# Stepwise changes to a nanobody against a PP2C domain-containing protein

The target is a protein phosphatase 2C domain-containing protein from Pseudomonadota.

Target sequence: MATVSNHWRVFGASVTGKAHLDKDIPCQDAHAHAVVNGVLVAIVCDGAGSARYSEHGAQFVAAHAVQALAGRLEQGATVQDLQDGALAGTLAQIRAALDDIASAANATLDDYASTVVGVVMGKDSGFFFHLGDGLGVAQLGDGGELISLPANGEYANETYFISGERWREQLRLLAIPQAVRGVVLMSDGCMPFAMSKNNASLYAPFMDAVQGYLRTVDSVESGNAALASTLADPRTHQITGDDKTLLLALRT

Starting nanobody, numbered sequentially along the chain: QVQLQESGGGLVQAGGSLRLSCAASGTIISNANTGWYRQAPGKERELVASILFNGLIYYADSVKGRFTISRDNAKNTVYLQMNSLKPEDTAVYYCAVFPLGSRRDRDSNAYWGQGTQVTVSS

A model of the two together, with the target as the first chain:
Amino acid sequence: MATVSNHWRVFGASVTGKAHLDKDIPCQDAHAHAVVNGVLVAIVCDGAGSARYSEHGAQFVAAHAVQALAGRLEQGATVQDLQDGALAGTLAQIRAALDDIASAANATLDDYASTVVGVVMGKDSGFFFHLGDGLGVAQLGDGGELISLPANGEYANETYFISGERWREQLRLLAIPQAVRGVVLMSDGCMPFAMSKNNASLYAPFMDAVQGYLRTVDSVESGNAALASTLADPRTHQITGDDKTLLLALRT
Amino acid sequence: QVQLQESGGGLVQAGGSLRLSCAASGTIISNANTGWYRQAPGKERELVASILFNGLIYYADSVKGRFTISRDNAKNTVYLQMNSLKPEDTAVYYCAVFPLGSRRDRDSNAYWGQGTQVTVSS
């Protein structure tokens, strides 16, 4: 079994939003990560509210994408190999597996609709991969930020999903051509807290406090619990009723 | 109209203590992210300590263990207790309040105090 090198401390939480709590609907967001020989693989998936199995779709995509990409890295794939096509090929295999699951359940792939925002990040280069309205931020060493903005269609309410027929042409990769201090991935429910106006930057009063605290915790488990408690705080309900997922990878 | 009044600054010997206060009116600090920032001459403003709306606290590495941020929601006031002061702590200290609100208004509605001078002599 390959030994996993840990150059990262990764925290994540997915919490059910007030709108879904009131209707006794489970959280439809999911997240997952792995670190393989110092390479971070992380993903946030947001299940479509209109899809009847979207929580299963989001969970399946998040878990299996990370597992499959980590496996490719363990077997010698480079970050560049993933960017050049192996990432898209892996997502195609996951989509095909979802289609098989849907058929066995007498459902369609659209019943498992989910967005994707993820990152593959090595020592000094990486990339975001993006379908839909999630958001990713790479925090650069010079204090700047590289942002993978929501990937939406022509209409304000058109959201790209991995289940879509045009998913391959809608998949956006964004290169990260340098080392980073950290990576943030989020579902759209976190943007009112975590992003400045027009998604121009991370919102420092929120993010500096959260990341600062997380650098001090004794364990990932306690950090994840604090993050979950922050996102689930009743004061957030008046800002947004959406499910909330925030993943923070801090370079150690 | 939102007003933030800082007080408690002054001249102090190295190793001494000061307590800064920021009394807010026209906004409720328990529904906001609040913090203390400082700016030394010729330097950019930096975050010293903050309290997130849910009570999570952050300290800059340069002040950790020496400074304590707190707030009193009943008095609508945030405090910074500064112990073991060093000459490098000399700066104008600003209270800032960032109401928890829509993304559209968040940055344009940040509120800053006028600042209070802290001078630490060696």

All structures and binding changes here come from a model's predictions for each variant, and none is measured.

## 1. Asn54 to Glu

In the Asn54 to Glu variant, the predicted interaction with the target is weakened. The change puts a negative charge in the binder's CDR2, but neither design can be placed reliably on the target, so contacts offer no explanation. The starting design remains the reference, against which steps are compared until a variant surpasses it.

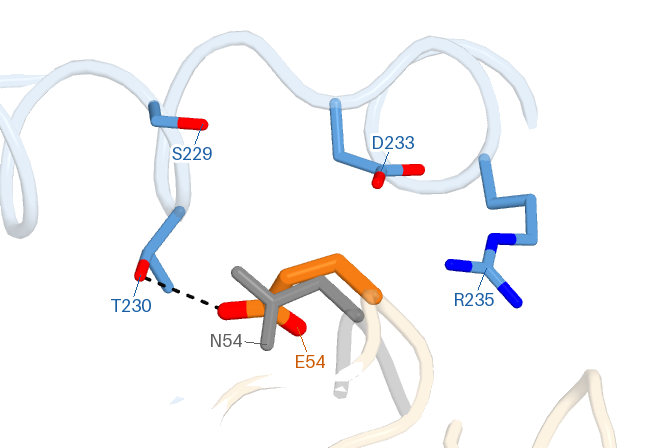
Asn54 to Glu with target Ser229, Thr230, Asp233 and Arg235, showing the old side chain in gray, the new one in orange and target residues in blue. Here and below, any dashes link polar atoms that lie close in one sampled model; the text counts only contacts that most of the models share.

## 2. Leu52 to Lys and Phe98 to Gln

Changing Leu52 to Lys and Phe98 to Gln gives a regression from the reference in predicted binding. Hydrophobic side chains in CDR2 and CDR3 give way to polar ones. The binder's position is still uncertain, so the loss cannot be traced to a contact or to either change. Neither is kept.

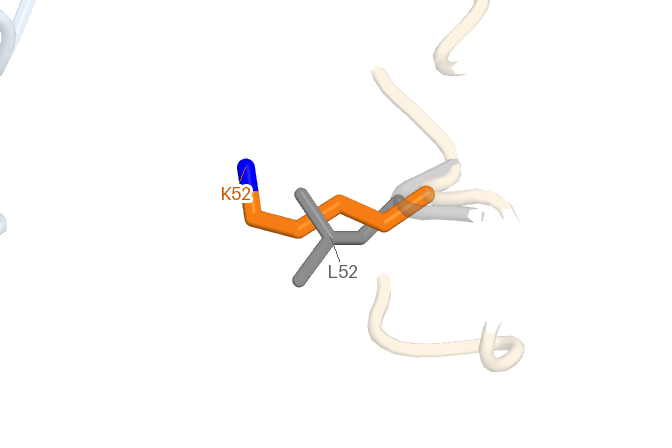
Leu52 to Lys, with the old binder superposed on the new pose and no target residue near enough to draw.

## 3. Gly101 to Leu and Arg103 to Trp

With Gly101 to Leu and Arg103 to Trp set against the reference, the predicted advantage goes to the variant by a wide margin. The binder now adopts a defined pose. In CDR3, Trp103 rests against target Pro192 and Ile239, while Leu101 grazes target Gln238. Added hydrophobic surface plausibly anchors the loop on this nonpolar patch, although the two contributions cannot be separated. This variant becomes the reference.

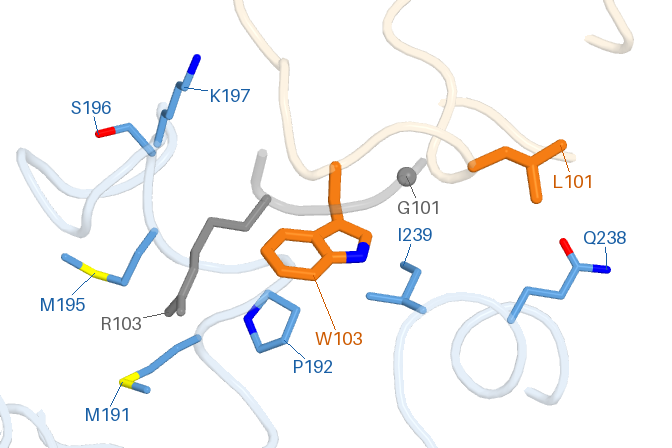
Gly101 to Leu and Arg103 to Trp, with target residues including Pro192, Gln238 and Ile239.

## 4. Asn54 to Ser

The predicted effect of changing Asn54 to Ser is stronger binding. Both side chains lie against target Thr230 and hydrogen-bond to it, but serine also reaches target Asp233. Meanwhile, packing against target Arg235 passes from binder Phe53 to binder Leu100. The smaller residue may let CDR2 settle closer while preserving the hydrogen bond. Ser54 is carried forward.

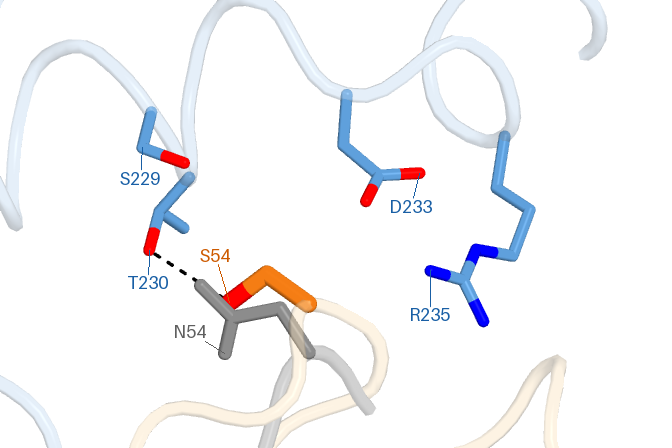
Asn54 to Ser, with target Ser229, Thr230, Asp233 and Arg235.

## 5. Leu56 to Ser

In the Leu56 to Ser variant, the modelled interaction is greatly weakened. Leu56 of CDR2 lies against Tyr213 on a target helix, and with serine in its place the binder no longer has a reliable pose. A short polar side chain probably cannot cover the aromatic ring as leucine does. Leu56 stays.

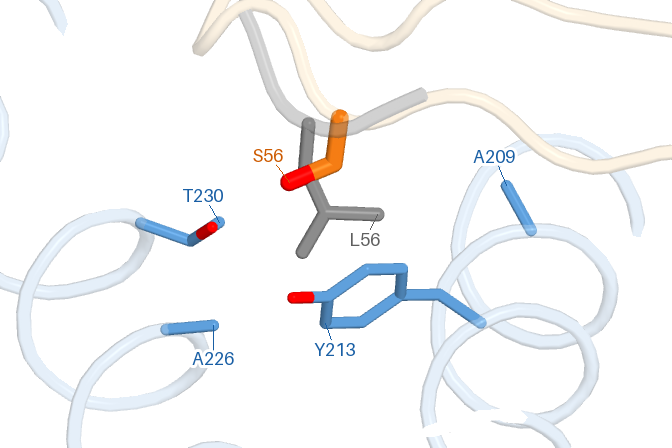
Leu56 to Ser, with target Ala209, Tyr213, Ala226 and Thr230.

## 6. Asp107 to Leu

Replacing Asp107 with Leu marks a decline from the reference in computed binding. This CDR3 aspartate only brushes Ser196 and Lys197 in a target loop, and leucine finds no lasting partner. The change may remove a weak attraction to the lysine while leaving a hydrophobic group exposed, though such faint contacts are thin evidence. It is discarded.

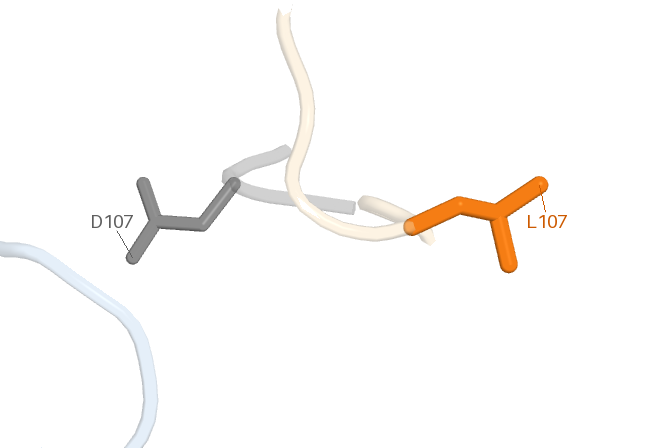
Asp107 to Leu, with the old binder overlaid on the new pose and no target residue within drawing range.

## 7. Ser50 to Ile and Phe53 to Tyr

Between the reference and the variant with Ser50 to Ile and Phe53 to Tyr, predicted binding favors the reference. Ser50 scarcely meets target Ala209, whereas Ile50 packs against it and target Pro205. Phe53 sits among target Phe206, Thr230, Asp233 and Thr236, with a backbone hydrogen bond to Arg235. Tyr53 occupies much the same site but trades that bond for one to the backbone of Thr230.

The added packing therefore brings no net benefit. Accommodating the hydroxyl may displace CDR2, but either change could be responsible, and both are dropped.

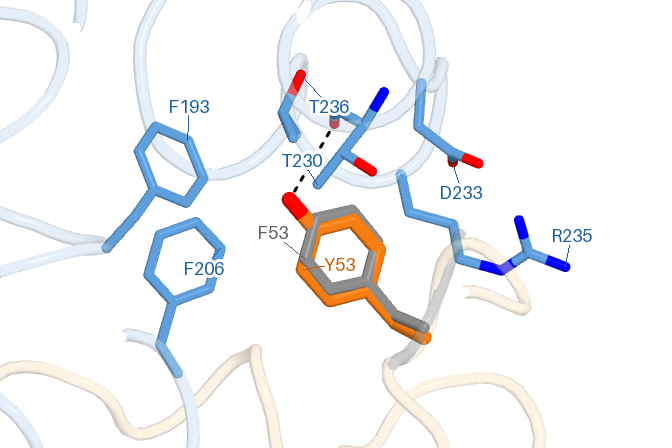
Phe53 to Tyr, with target Phe193, Phe206, Thr230, Asp233, Arg235 and Thr236.

## 8. Asn33 to Trp and Ser54 to Glu

Changing Asn33 to Trp and Ser54 to Glu is expected to make binding much weaker. In CDR1, Asn33 lightly touches target Pro205 and Phe206, while Trp33 packs against Pro205 and hydrogen-bonds to its backbone. Glu54 gives up serine's bond to target Thr230 and forms a salt bridge with Arg235, but comes close to the negative charge of Asp233.

Binder Phe53 and Trp103 gain packing on target Arg235 and Phe193, respectively. However, Leu52 leaves target Ala209, and Phe53 loses both Phe206 and its backbone bond to Arg235. Charge repulsion or the bulky tryptophan could each unseat CDR2. The reference stands.

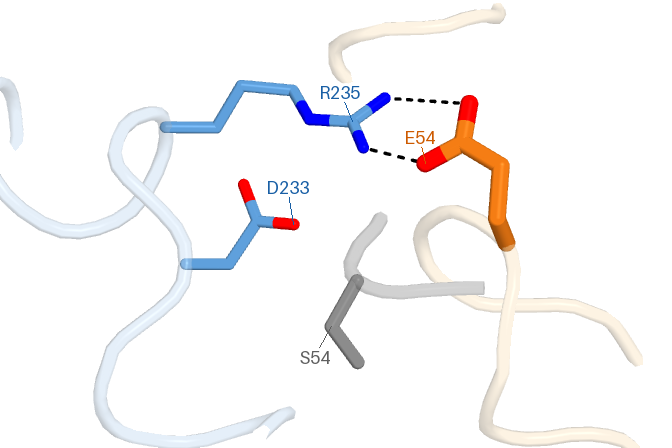
Ser54 to Glu, with target Asp233 and Arg235 and the old binder superposed on the new pose.

## 9. Leu56 to Phe

In the Leu56 to Phe variant, the computed interaction is sharply weakened. Phenylalanine keeps the contact with target Tyr213 and extends to Ala226 and Thr230, but binder Phe53 comes off target Phe206 and picks up packing on Arg235. The larger ring may push the loop out of its fit. Together with step 5, this suggests that position 56 needs both leucine's hydrophobicity and its size, and leucine is retained.

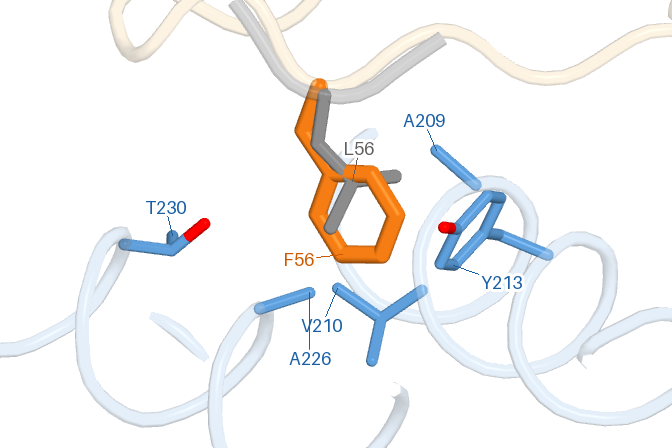
Leu56 to Phe, with target Ala209, Val210, Tyr213, Ala226 and Thr230.

## 10. Arg104 to Lys

Exchanging Arg104 for Lys leaves predicted binding about level with the reference. In this design the CDR3 arginine makes only glancing contact with target Pro192 and Lys197, and lysine makes none that persists. With the charge conserved and little contact at stake, a tie is unsurprising. Arg104 remains.

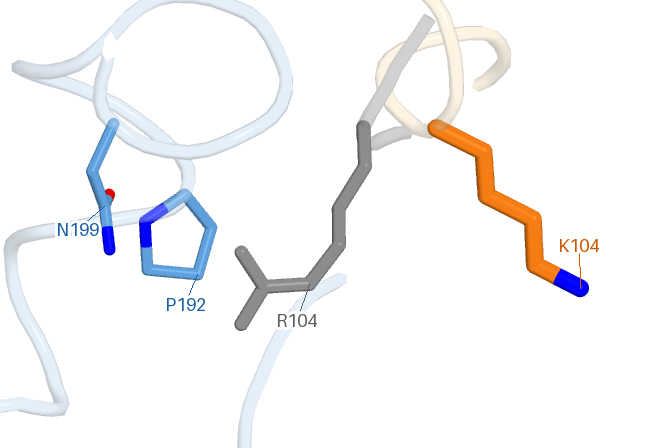
Arg104 to Lys, with target Pro192 and Asn199.

## 11. Trp103 to Leu

When Trp103 to Leu is compared with the reference, the variant has the advantage in predicted binding. Despite its contacts in step 3, Trp103 has no stable partner in the Ser54 reference. Leu103 nestles against target Pro192, Phe193 and Tyr203. Binder Arg106 also gains packing on target Met191 and Pro192 and a hydrogen bond to the backbone of Ser196. The compact side chain appears to fit this hydrophobic patch better, letting more of CDR3 approach. This variant is the new reference.

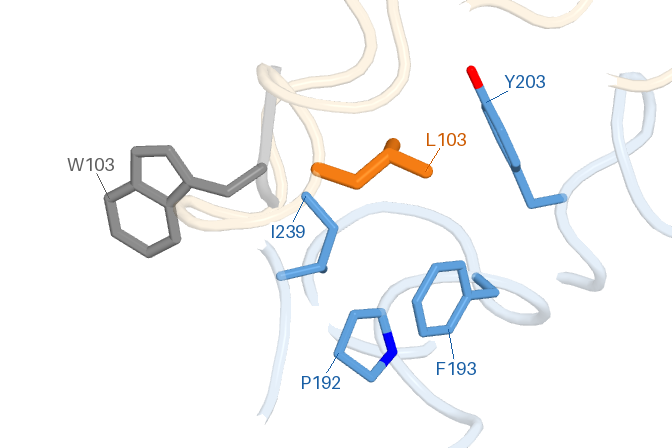
Trp103 to Leu, with target Pro192, Phe193, Tyr203 and Ile239.

## 12. Asn31 to Asp and Arg104 to Gln

The expected result of changing Asn31 to Asp and Arg104 to Gln is weaker binding. Position 31 in CDR1 only skims target Arg235 with either residue. Arg104 now packs against target Ile239, a contact that glutamine does not hold. Binder Leu103 loses target Phe193 and Tyr203, while Arg106 leaves Met191, gaining Tyr203 and a hydrogen bond to the Pro192 backbone. This CDR3 rearrangement points toward Gln104, but that change is not tested alone. Neither is adopted.

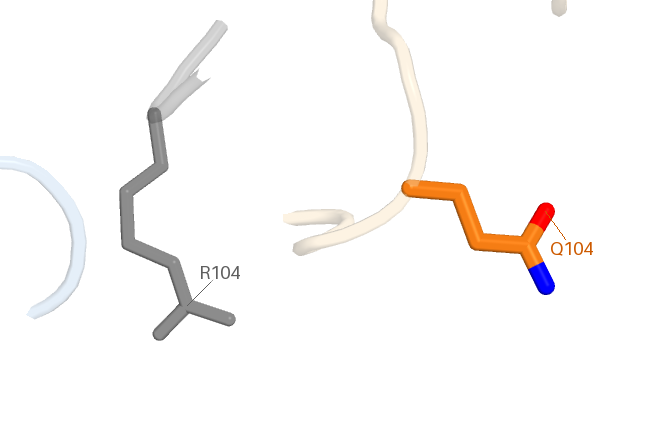
Arg104 to Gln, with the old binder laid over the new pose and no target residue close enough to show.

## 13. Ser30 to Gly and Arg104 to Gln

In the variant with Ser30 to Gly and Arg104 to Gln, the predicted interaction is substantially weakened. Gly30 in CDR1 preserves serine's backbone hydrogen bond to target Arg235. Gln104 again fails to hold target Ile239, and binder Leu100, Leu103 and Arg106 lose target Phe193, Tyr203 and Met191, respectively. The recurring disturbance suggests that Arg104 helps seat CDR3, although glycine's flexibility in CDR1 may add to the cost. The reference is unchanged.

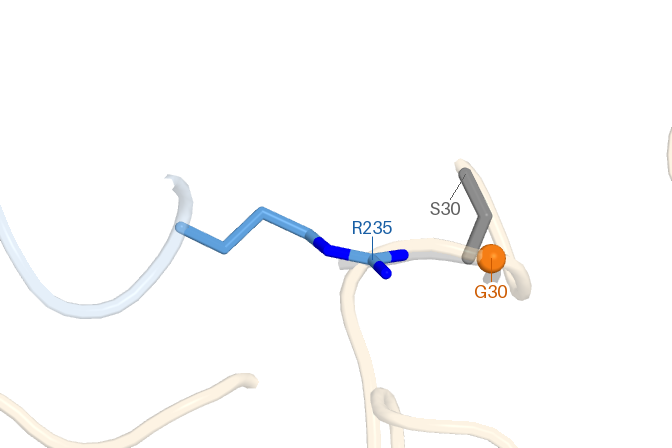
Ser30 to Gly, with target Arg235.

## 14. Ser54 to Arg

Replacing Ser54 with Arg is a large setback in modelled binding. Serine packs against and hydrogen-bonds to target Thr230, whereas the arginine variant has no dependable pose. Arginine may be too long for the space and repelled by nearby target Arg235. Since both glutamate variants also fall behind and serine surpasses asparagine, the site seems to prefer a small, neutral residue. Ser54 is kept.

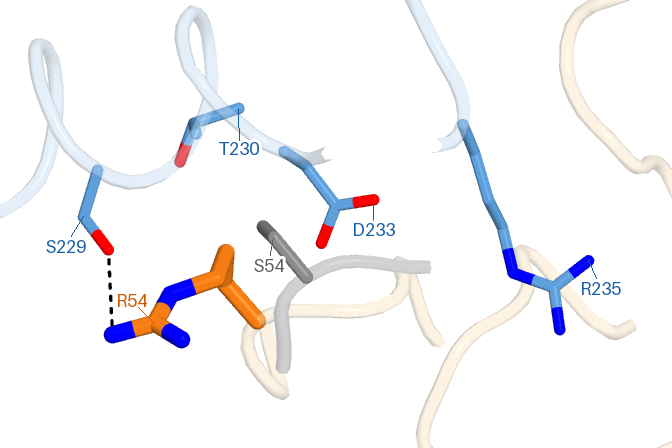
Ser54 to Arg, with target Ser229, Thr230, Asp233 and Arg235.

## 15. Ser30 to Asp

Ser30 to Asp and the reference are essentially tied in predicted binding. Aspartate retains the backbone hydrogen bond to target Arg235 and adds a salt bridge to the same residue. The cost of stripping water from the charged groups may offset their attraction. Ser30 stays.

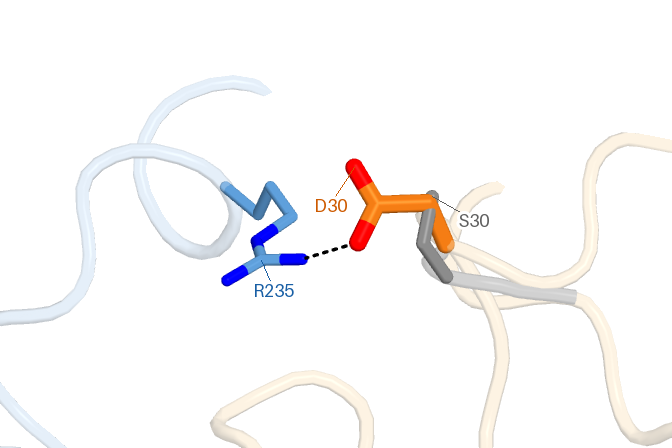
Ser30 to Asp, with target Arg235.

## 16. Leu100 to Ala

Changing Leu100 to Ala is predicted to make binding far weaker. Leu100 of CDR3 packs against target Phe193, Arg235 and Ile239, while alanine only just reaches Phe193 and Ile239. Binder Leu101 moves onto Arg235 and Ile239, and Pro99 gains a backbone hydrogen bond to target Tyr203. However, Leu103 loses Phe193 and Tyr203, and Phe53 loses its packing on target Thr230. Leu100 thus appears to be an anchor that its neighbors cannot replace, and it is retained.

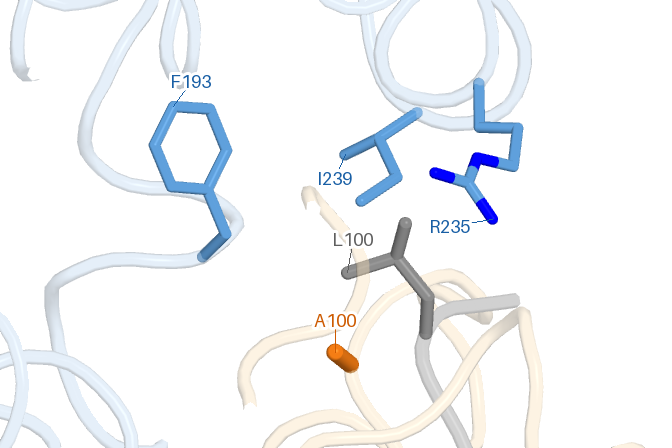
Leu100 to Ala, with target Phe193, Arg235 and Ile239.

## Final design

The best design is the variant from step 11, which differs from the start by Asn54 to Ser, Gly101 to Leu and Arg103 to Leu. Its interface is confidently modelled, and its predicted binding is far stronger than that of the starting nanobody.

Final sequence: QVQLQESGGGLVQAGGSLRLSCAASGTIISNANTGWYRQAPGKERELVASILFSGLIYYADSVKGRFTISRDNAKNTVYLQMNSLKPEDTAVYYCAVFPLLSLRDRDSNAYWGQGTQVTVSS

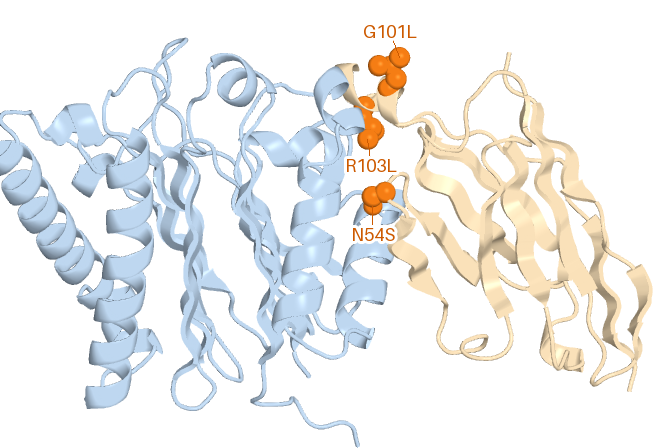
The final complex, with the target in pale blue, the binder in pale orange and side chains that differ from the start as orange spheres.

## What the target wants from a binder

The predictions favor well-fitted hydrophobic side chains on two neighboring target surfaces. The first, formed by Pro192, Phe193, Tyr203 and Ile239, takes binder Leu100 and Leu103 from CDR3, supported by Arg104 on Ile239 and Arg106 on Met191, Pro192 and the adjacent loop. Leu101 arrives with a large predicted gain, but its own role is unresolved.

The second surface takes CDR2, with binder Leu52 on target Phe206 and Ala209, Phe53 between Phe206 and Arg235, Leu56 on Tyr213, and Tyr58 on Ala209 and Gly212. Binder position 54 does best with a small, neutral side chain that hydrogen-bonds to target Thr230. Position 30 bonds to target Arg235 through its backbone and accepts serine or aspartate.

The predictions argue against either charge at binder position 54, shrinking Leu100, making Leu56 small and polar or enlarging it to an aromatic ring, and placing leucine at position 107. Glutamine at 104 is also suspect, though seen only alongside other changes. Extra contacts and salt bridges do not reliably help, and the favored designs are those that keep CDR2 and CDR3 seated together.